The target is endoribonuclease YoeB from Lachnospiraceae.

Target sequence: MRNLMWQSDAWQEYLEFQSNKTMLKRINLLLKDVMRNGYDASYGKVELLKGDFTGYASIRIDQKNRIIFEADESMVVVIQCGNHYKDH

Starting nanobody, numbered sequentially along the chain: QVQLQESGGGLVQAGGSLRLSCAASGTVYGSSLMGWYRQAPGKERELVASIVGDGRPKYADSVKGRFTISRDNAKNTVYLQMNSLKPEDTAVYYCAVSQLDFGDGVTSTTYWGQGTQVTVSS

Backbone model:
Amino acid sequence: MRNLMWQSDAWQEYLEFQSNKTMLKRINLLLKDVMRNGYDASYGKVELLKGDFTGYASIRIDQKNRIIFEADESMVVVIQCGNHYKDH
Amino acid sequence: QVQLQESGGGLVQAGGSLRLSCAASGTVYGSSLMGWYRQAPGKERELVASIVGDGRPKYADSVKGRFTISRDNAKNTVYLQMNSLKPEDTAVYYCAVSQLDFGDGVTSTTYWGQGTQVTVSS
């Protein structure tokens, strides 16, 4: 099983799901699958990204929310966990 | 929309250093990719270095160990520190920002700077 690393913005997004138990459970299931299987994860629909984002992948959490990650044989790095269109 | 303003190019002797800067204005997401490309006369534009968010940088093999990309997310500014410059590094250097667009699938949009000339004399 791969180690899991979070970019700071992705970690902040993940923490915002703390009070939504149904969504958090789905996110944790998807992350566990990605940590085990990398790009071959099957619980969500993995979409390999192209162009400048070659080497990254997307998994849909729901209609609005996605996990964006990269993986190798030892690590998964999460760069987005949620919907990044919110105002800051 | 994202607009890019580059600075820091110029003429330098071989073995010297330059630092390029590129400030992005508009909406820049935390998951965006910021990077530097270059194009020498008669050659195709090539990736030099890129960084996604606050993650690990990626480099072209030809610049590894000599160039360092860094990003200040508070200023939406990306830098390229170029050390041990060689005549082969002579090119127009372009800043780029790529951002993901989410619809039924995932696509991206790339915004480009106007380019800044780097010339390395022997």

Every structure and binding effect described here is predicted by computation, not measured.

## Mutant 1

Problem: Binder G53 (CDR2) only grazes target Q7, and Q99 (CDR3) grazes target F53. What does G53→A + Q99→L do?

Solution: Computed binding goes down, and the starting design stays. Neither new side chain makes much contact, while binder V52 and D54 lose backbone hydrogen bonds to target Q7. CDR2 may need glycine's flexibility.

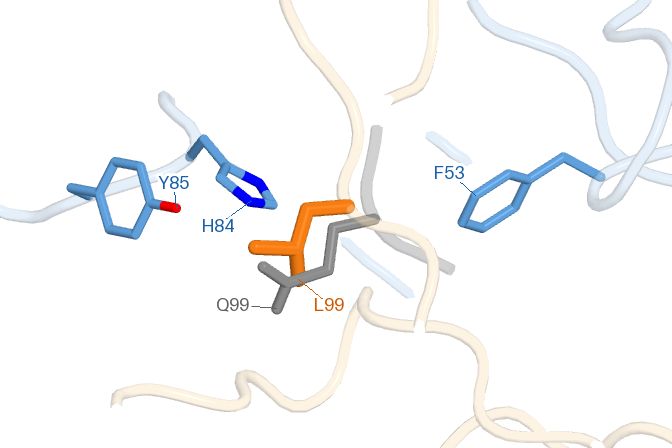
Q99→L near target F53, H84 and Y85, with the old side chain gray, the new one orange and target residues blue. Here and below, any dashes link polar atoms that lie close in one sampled model; the description keeps to bonds found in a majority of the models.

## Mutant 2

Problem: Binder Y29 touches target H84 and Y85; V52 touches Q7, F53, Y56 and I79; F102 touches R66, I68, Q80 and H84; S108 touches F53. How does Y29→R + V52→L + F102→Y + S108→D fare?

Solution: It underperforms badly in silico and is dropped. No reliable binding arrangement emerges, so contacts cannot single out a cause.

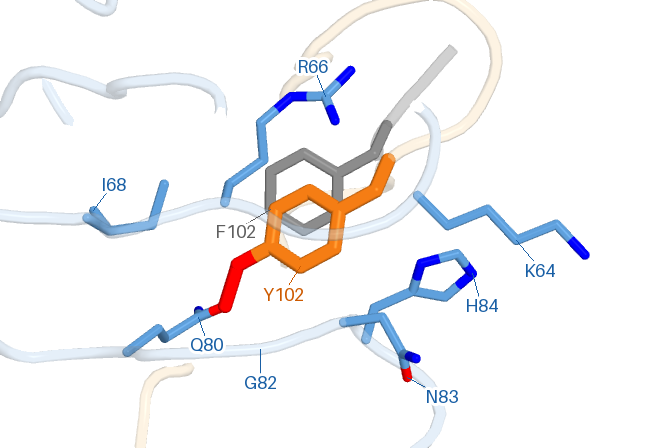
F102→Y near target R66, I68, Q80 and H84.

## Mutant 3

Problem: Binder L33 (CDR1) and S98 (CDR3) rest against target D52 and F53, with S98 hydrogen-bonding to D52. What about L33→R + S98→P?

Solution: The calculation strongly disfavors the pair, which is discarded. The complex is too uncertain to interpret, though proline lacks serine's hydroxyl and could distort the loop.

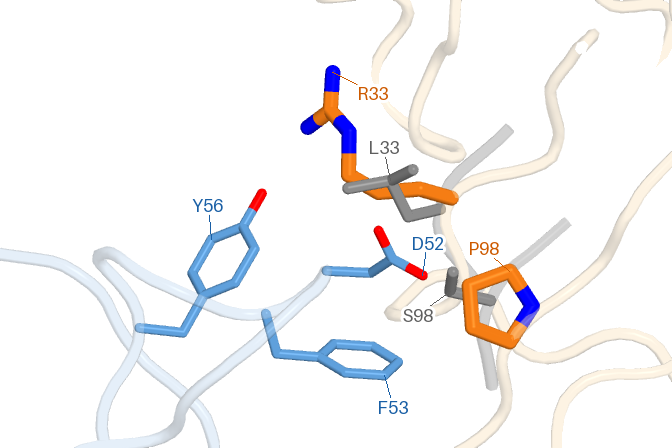
L33→R + S98→P near target D52, F53 and Y56.

## Mutant 4

Problem: Binder S31 (CDR1) hydrogen-bonds to target Q80, and G55 (CDR2) brushes target Q7. What follows from S31→T + G55→V?

Solution: The pair is predicted to be beneficial and becomes the best design so far. T31 lies against target Q80, V55 against Q7 and V77, and binder R56 gains salt bridges to target E70 and D72. The added packing and charge pairing probably outweigh the hydrogen bonds lost to Q7 and Q80.

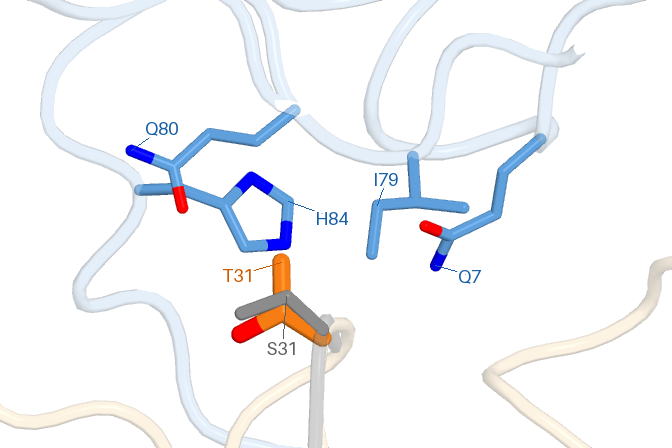
S31→T near target Q7, I79 and Q80.

## Mutant 5

Problem: In CDR2, binder D54 hydrogen-bonds to target S8, and R56 pairs with target E70 and D72. What happens with D54→N + R56→S?

Solution: A weaker binder is expected, so mutant 4 stays. N54 has no lasting contact, and S56 makes only a hydrogen bond to target E70. Either lost charge could be responsible.

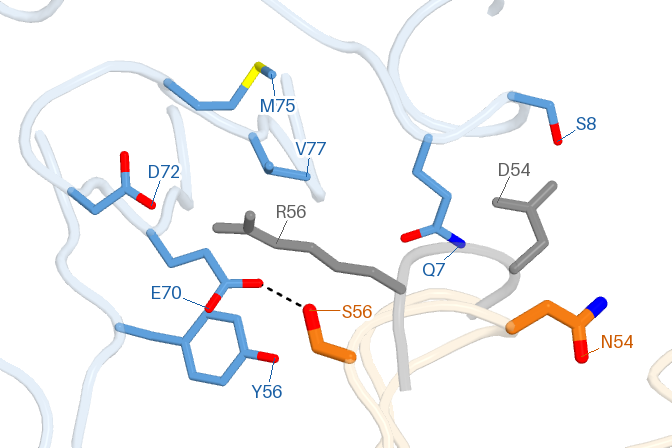
D54→N + R56→S near target S8, E70 and D72.

## Mutant 6

Problem: Binder S32 (CDR1) skims target F53, while L100 (CDR3) sits against target F53 and I68. How does S32→K + L100→I compare?

Solution: Computed binding falls sharply, and the pair is dropped. Both positions keep their partners, but binder G103 loses its backbone hydrogen bond to target R60. The contacts hardly explain so large a fall.

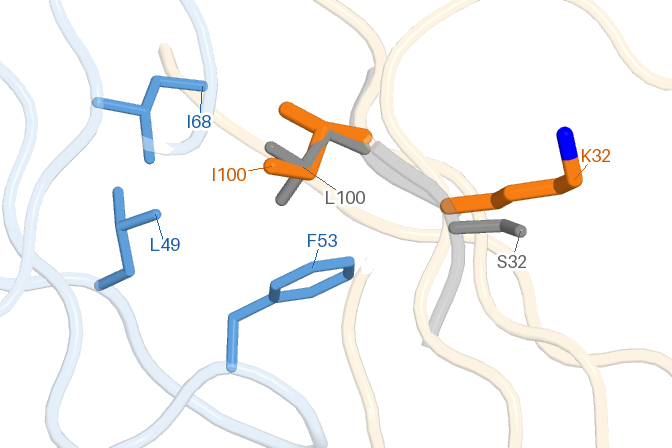
S32→K + L100→I near target L49, F53 and I68.

## Mutant 7

Problem: Binder V52 (CDR2) packs against target Y56 and I79, and G105 (CDR3) lightly touches target E47 and R66. What does V52→L + G105→D do?

Solution: It underperforms mutant 4 in silico. L52 also reaches target F53, but D105 finds no stable partner, and hydrogen bonds to target S8 and R66 disappear. The larger leucine may displace CDR2.

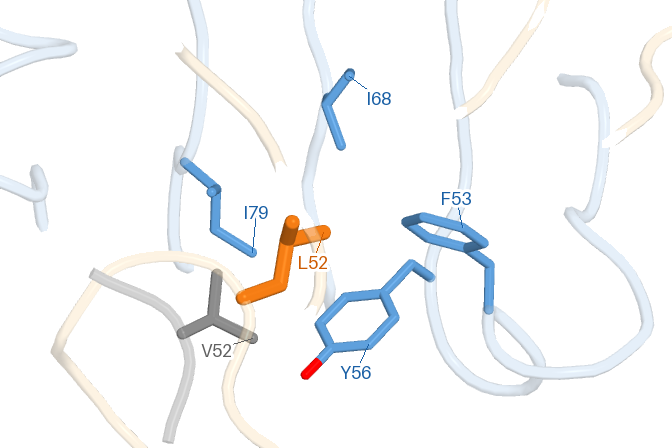
V52→L near target F53, Y56 and I79.

## Mutant 8

Problem: Binder Y29 touches target Y85, G30's backbone bonds to target Q7, K58 pairs with target E70, and S98 hydrogen-bonds to target D52. What about Y29→W + G30→F + K58→V + S98→V?

Solution: The set is predicted to be deleterious and is not kept. W29 lies against target H84 and Y85, and F30 against D9 and E13. This packing apparently cannot repay the polar bonds lost at binder positions 30, 58 and 98.

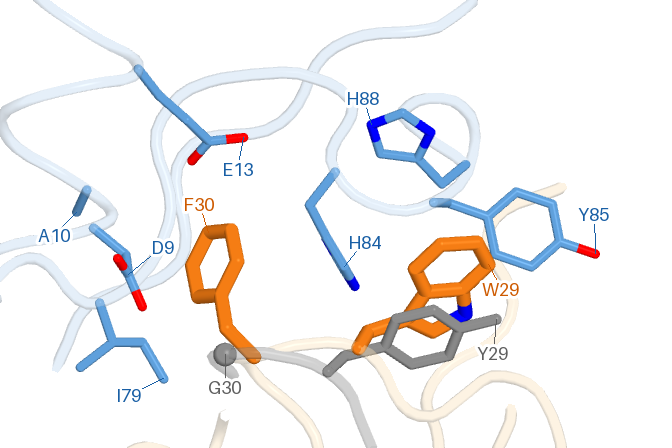
Y29→W + G30→F near target D9, E13, H84 and Y85.

## Mutant 9

Problem: Binder G30 (CDR1) bonds to target Q7 through its backbone, and T110 (CDR3) hydrogen-bonds to target D52. How does G30→S + T110→R fare?

Solution: Computed binding goes up, making this the best design so far. S30 hydrogen-bonds to target Q7 and D9, and R110 forms a salt bridge with target D52. Both plausibly suit these acidic spots, although framework Y37 loses its bond to D52.

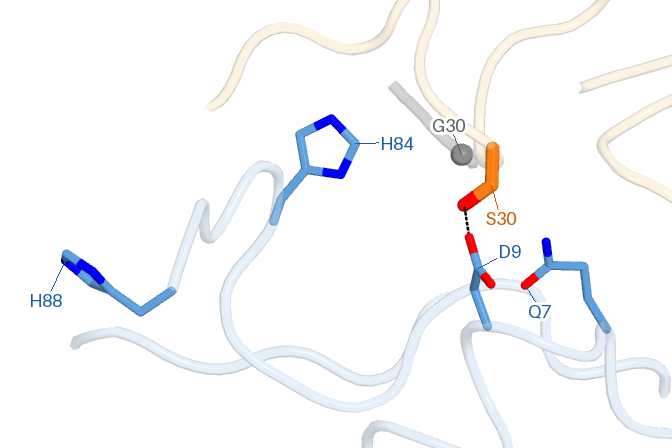
G30→S near target Q7 and D9.

## Mutant 10

Problem: Binder L33 (CDR1) rests on target F53. In CDR3, Q99 grazes F53, D104's backbone bonds to target R60, and G105 brushes target E47 and R66. What follows from L33→K + Q99→N + D104→T + G105→D?

Solution: It outperforms mutant 9 in silico and is now the best design so far. K33 still touches target F53 and adds a hydrogen bond to the backbone of D52. N99 and T104 make little contact, and D105 approaches the like-charged target E47. Lysine is a plausible source of the gain, but its effect is not isolated.

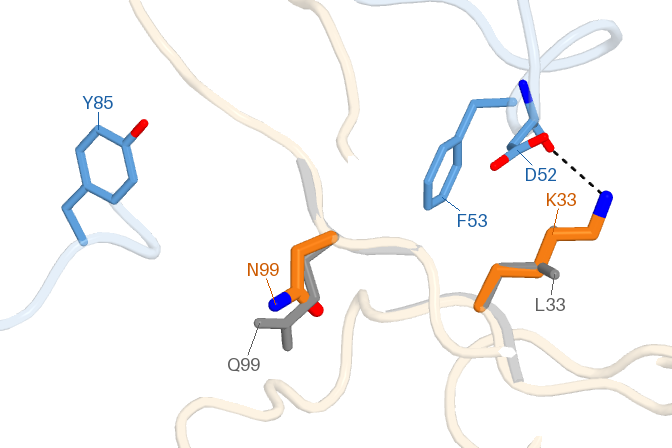
L33→K + Q99→N near target D52, F53 and Y85.

## Mutant 11

Problem: In CDR2, binder V52 contacts target Y56 and I79, and V55 contacts target M5, Q7 and V77. What happens with V52→N + V55→M?

Solution: The calculation disfavors it, leaving mutant 10 in place. N52 only skims target Y56, and M55 retains just Q7. Compact nonpolar side chains seem to fit this largely hydrophobic surface better.

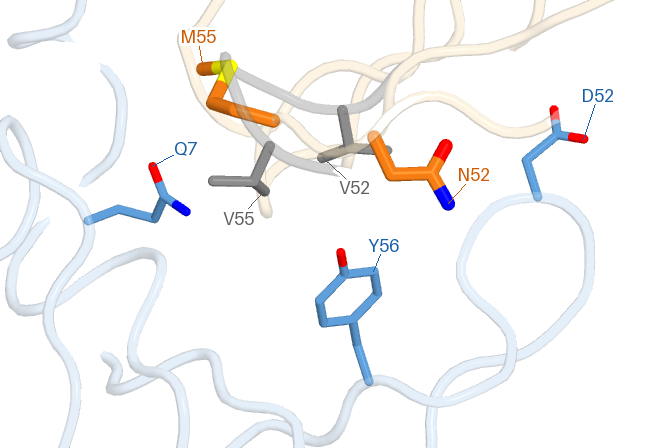
V52→N + V55→M near target Q7, D52 and Y56, with the old binder laid onto the new pose.

## Mutant 12

Problem: Binder Y29 has no lasting contact here, S32 grazes target F53, and S108 rests on it. Binder R56 touches target V77 and pairs with E70 and D72. What about Y29→F + S32→N + R56→Q + S108→G?

Solution: Computed binding goes down, and the set is dropped. F29 reaches target Y85 and Q56 touches M5 and V77, but both salt bridges vanish, as do binder S30's hydrogen bonds. These polar losses may dominate.

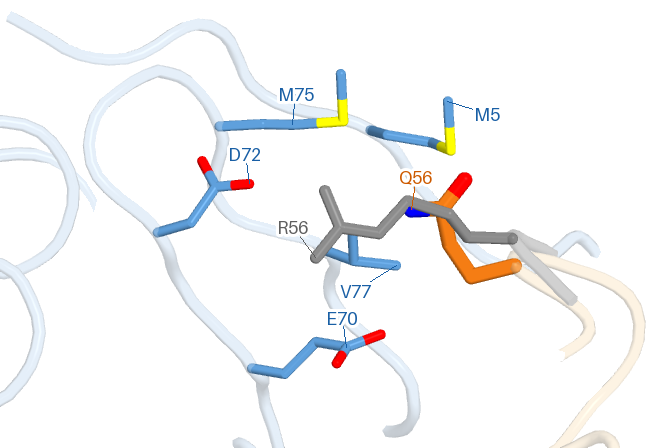
R56→Q near target M5, E70, D72 and V77.

## Mutant 13

Problem: Binder D54 (CDR2) hydrogen-bonds to target S8. Binder F102 (CDR3) lies against target R66, I68 and Q80, its backbone bonding to Y85. How does D54→S + F102→V compare?

Solution: It is expected to bind more weakly than mutant 10. S54 merely brushes target Q7, and V102 keeps only R66. Both side chains are probably too short for their sites.

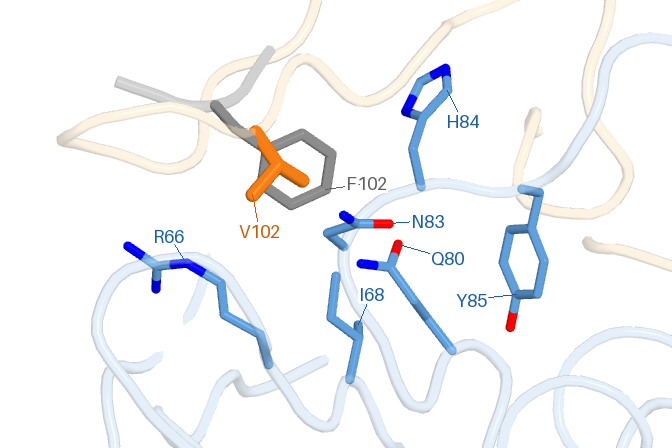
F102→V near target R66, I68, Q80 and Y85.

## Mutant 14

Problem: Binder G53 (CDR2) skims target Q7. Binder V106 (CDR3) touches target L49 and R66, its backbone bonding to E47. What does G53→M + V106→Y do?

Solution: It is predicted to be strongly deleterious and is discarded. The binder cannot be placed reliably, so crowding by the larger side chains is only a guess.

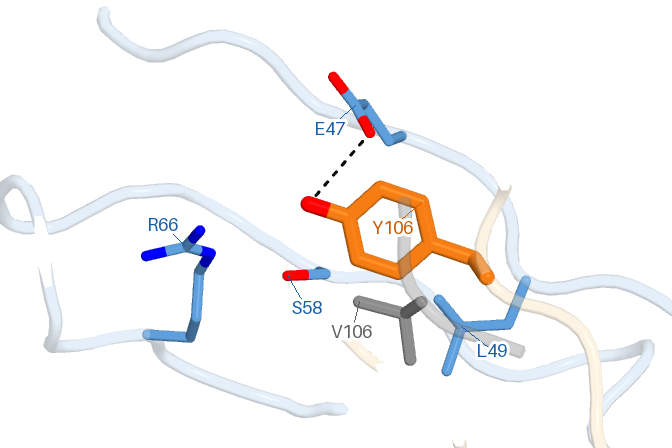
V106→Y near target E47, L49 and R66.

## Mutant 15

Problem: Binder S30 hydrogen-bonds to target Q7 and D9, while V52 contacts target Y56 and I79. How does S30→D + V52→I fare?

Solution: It underperforms in silico, and mutant 10 stays. I52 adds contact with target F53, but D30 gives up the hydrogen bonds and puts a negative charge beside target D9. Repulsion likely contributes.

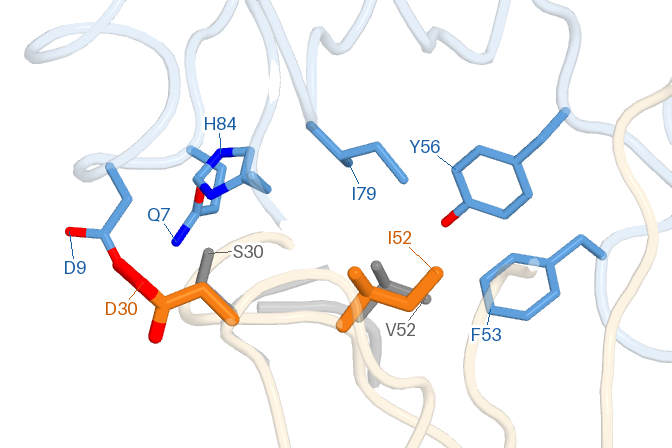
S30→D + V52→I near target D9, F53, Y56 and I79.

## Mutant 16

Problem: Binder S30 hydrogen-bonds to target Q7 and D9, and S98 to target D52. What follows from S30→F + S98→Y?

Solution: Computed binding drops steeply, so neither is kept. F30 lies against target D9 and E13, and Y98 against D52 and F53, without the serines' hydrogen bonds. Bulky rings probably suit these acidic sites poorly.

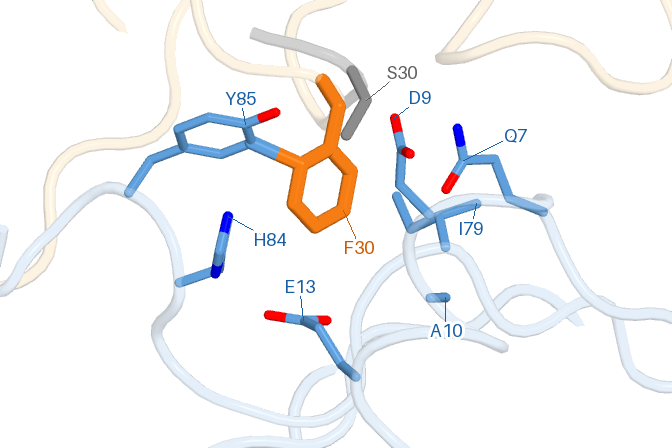
S30→F near target Q7, D9 and E13.

## Mutant 17

Problem: In CDR2, binder V52 contacts target Y56 and I79, and R56 touches target V77 while pairing with E70 and D72. What about V52→L + R56→K?

Solution: A much weaker binder than mutant 10 is expected. L52 adds target F53, but K56 holds no steady contact, and binder V55 loses target M5 and V77. Positive charge alone may not substitute for arginine's reach and broad guanidinium group.

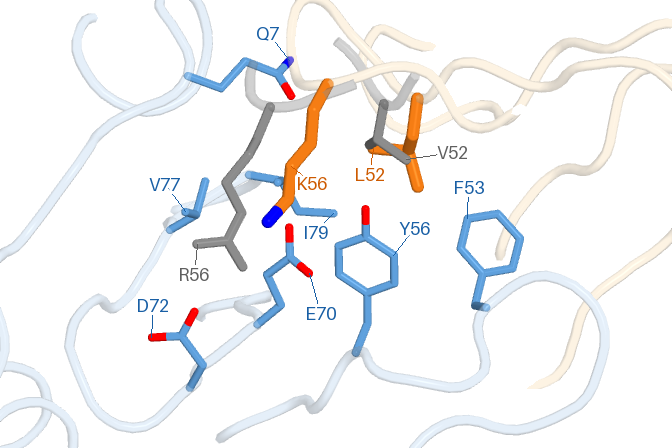
V52→L + R56→K near target F53, Y56, E70 and D72.

## Mutant 18

Problem: In CDR3, binder D101 has no stable target partner, and R110 forms a salt bridge with target D52. What happens with D101→I + R110→H?

Solution: The pair is disfavored by the calculation and dropped. I101 also finds no partner, while H110, likely uncharged, hydrogen-bonds to target D52. Losing the salt bridge is a plausible cost.

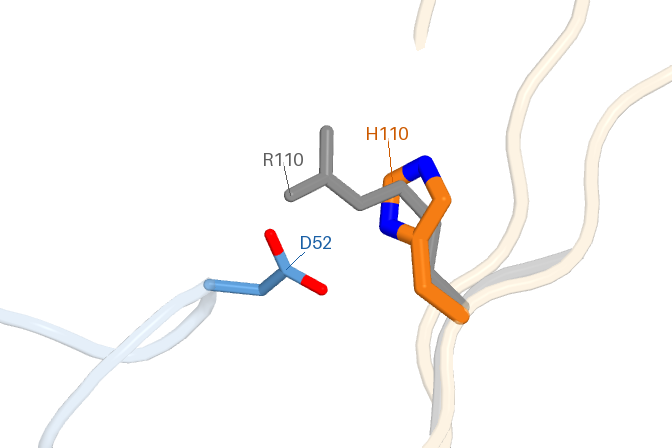
R110→H near target D52.

## What the predictions favor

Mutant 10 is the best overall and is predicted to bind far better than the start. It carries G30→S + S31→T + L33→K + G55→V + Q99→N + D104→T + G105→D + T110→R.

Final sequence: QVQLQESGGGLVQAGGSLRLSCAASGTVYSTSKMGWYRQAPGKERELVASIVGDVRPKYADSVKGRFTISRDNAKNTVYLQMNSLKPEDTAVYYCAVSNLDFGTDVTSTRYWGQGTQVTVSS

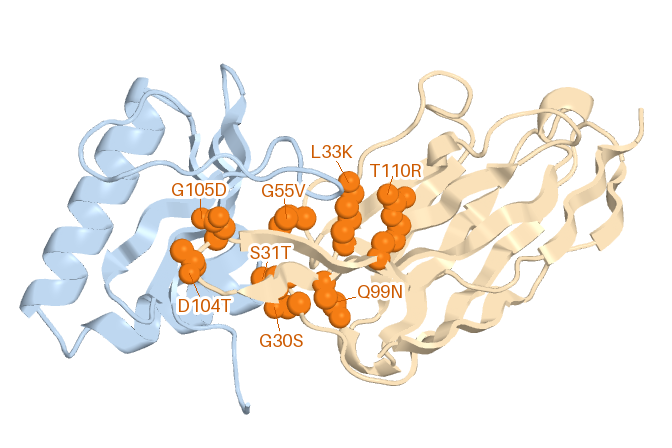
The final complex, with the target pale blue, the binder pale orange and side chains that differ from the start as orange spheres.

Replacements always came in groups, so preferences at single positions are inferences. The predictions favor meeting the target's acids with positive charges and small hydrogen-bond donors: binder R56 and K58 at target E70, R56 also at D72, K33, S98 and R110 around D52, and S30 at D9 and Q7. Binder D54 suits target S8.

For packing, they favor binder V52 on target Y56 and I79, V55 on M5 and V77, L100 on F53, V106 on L49, and the ring of F102 against R66, I68 and Q80.

They argue against aromatic bulk at binder positions 30 and 98, an acid facing target D9, and giving up binder G53, D54 or R56. Every mutant replacing binder V52 underperforms in silico, even those that touch more of the target.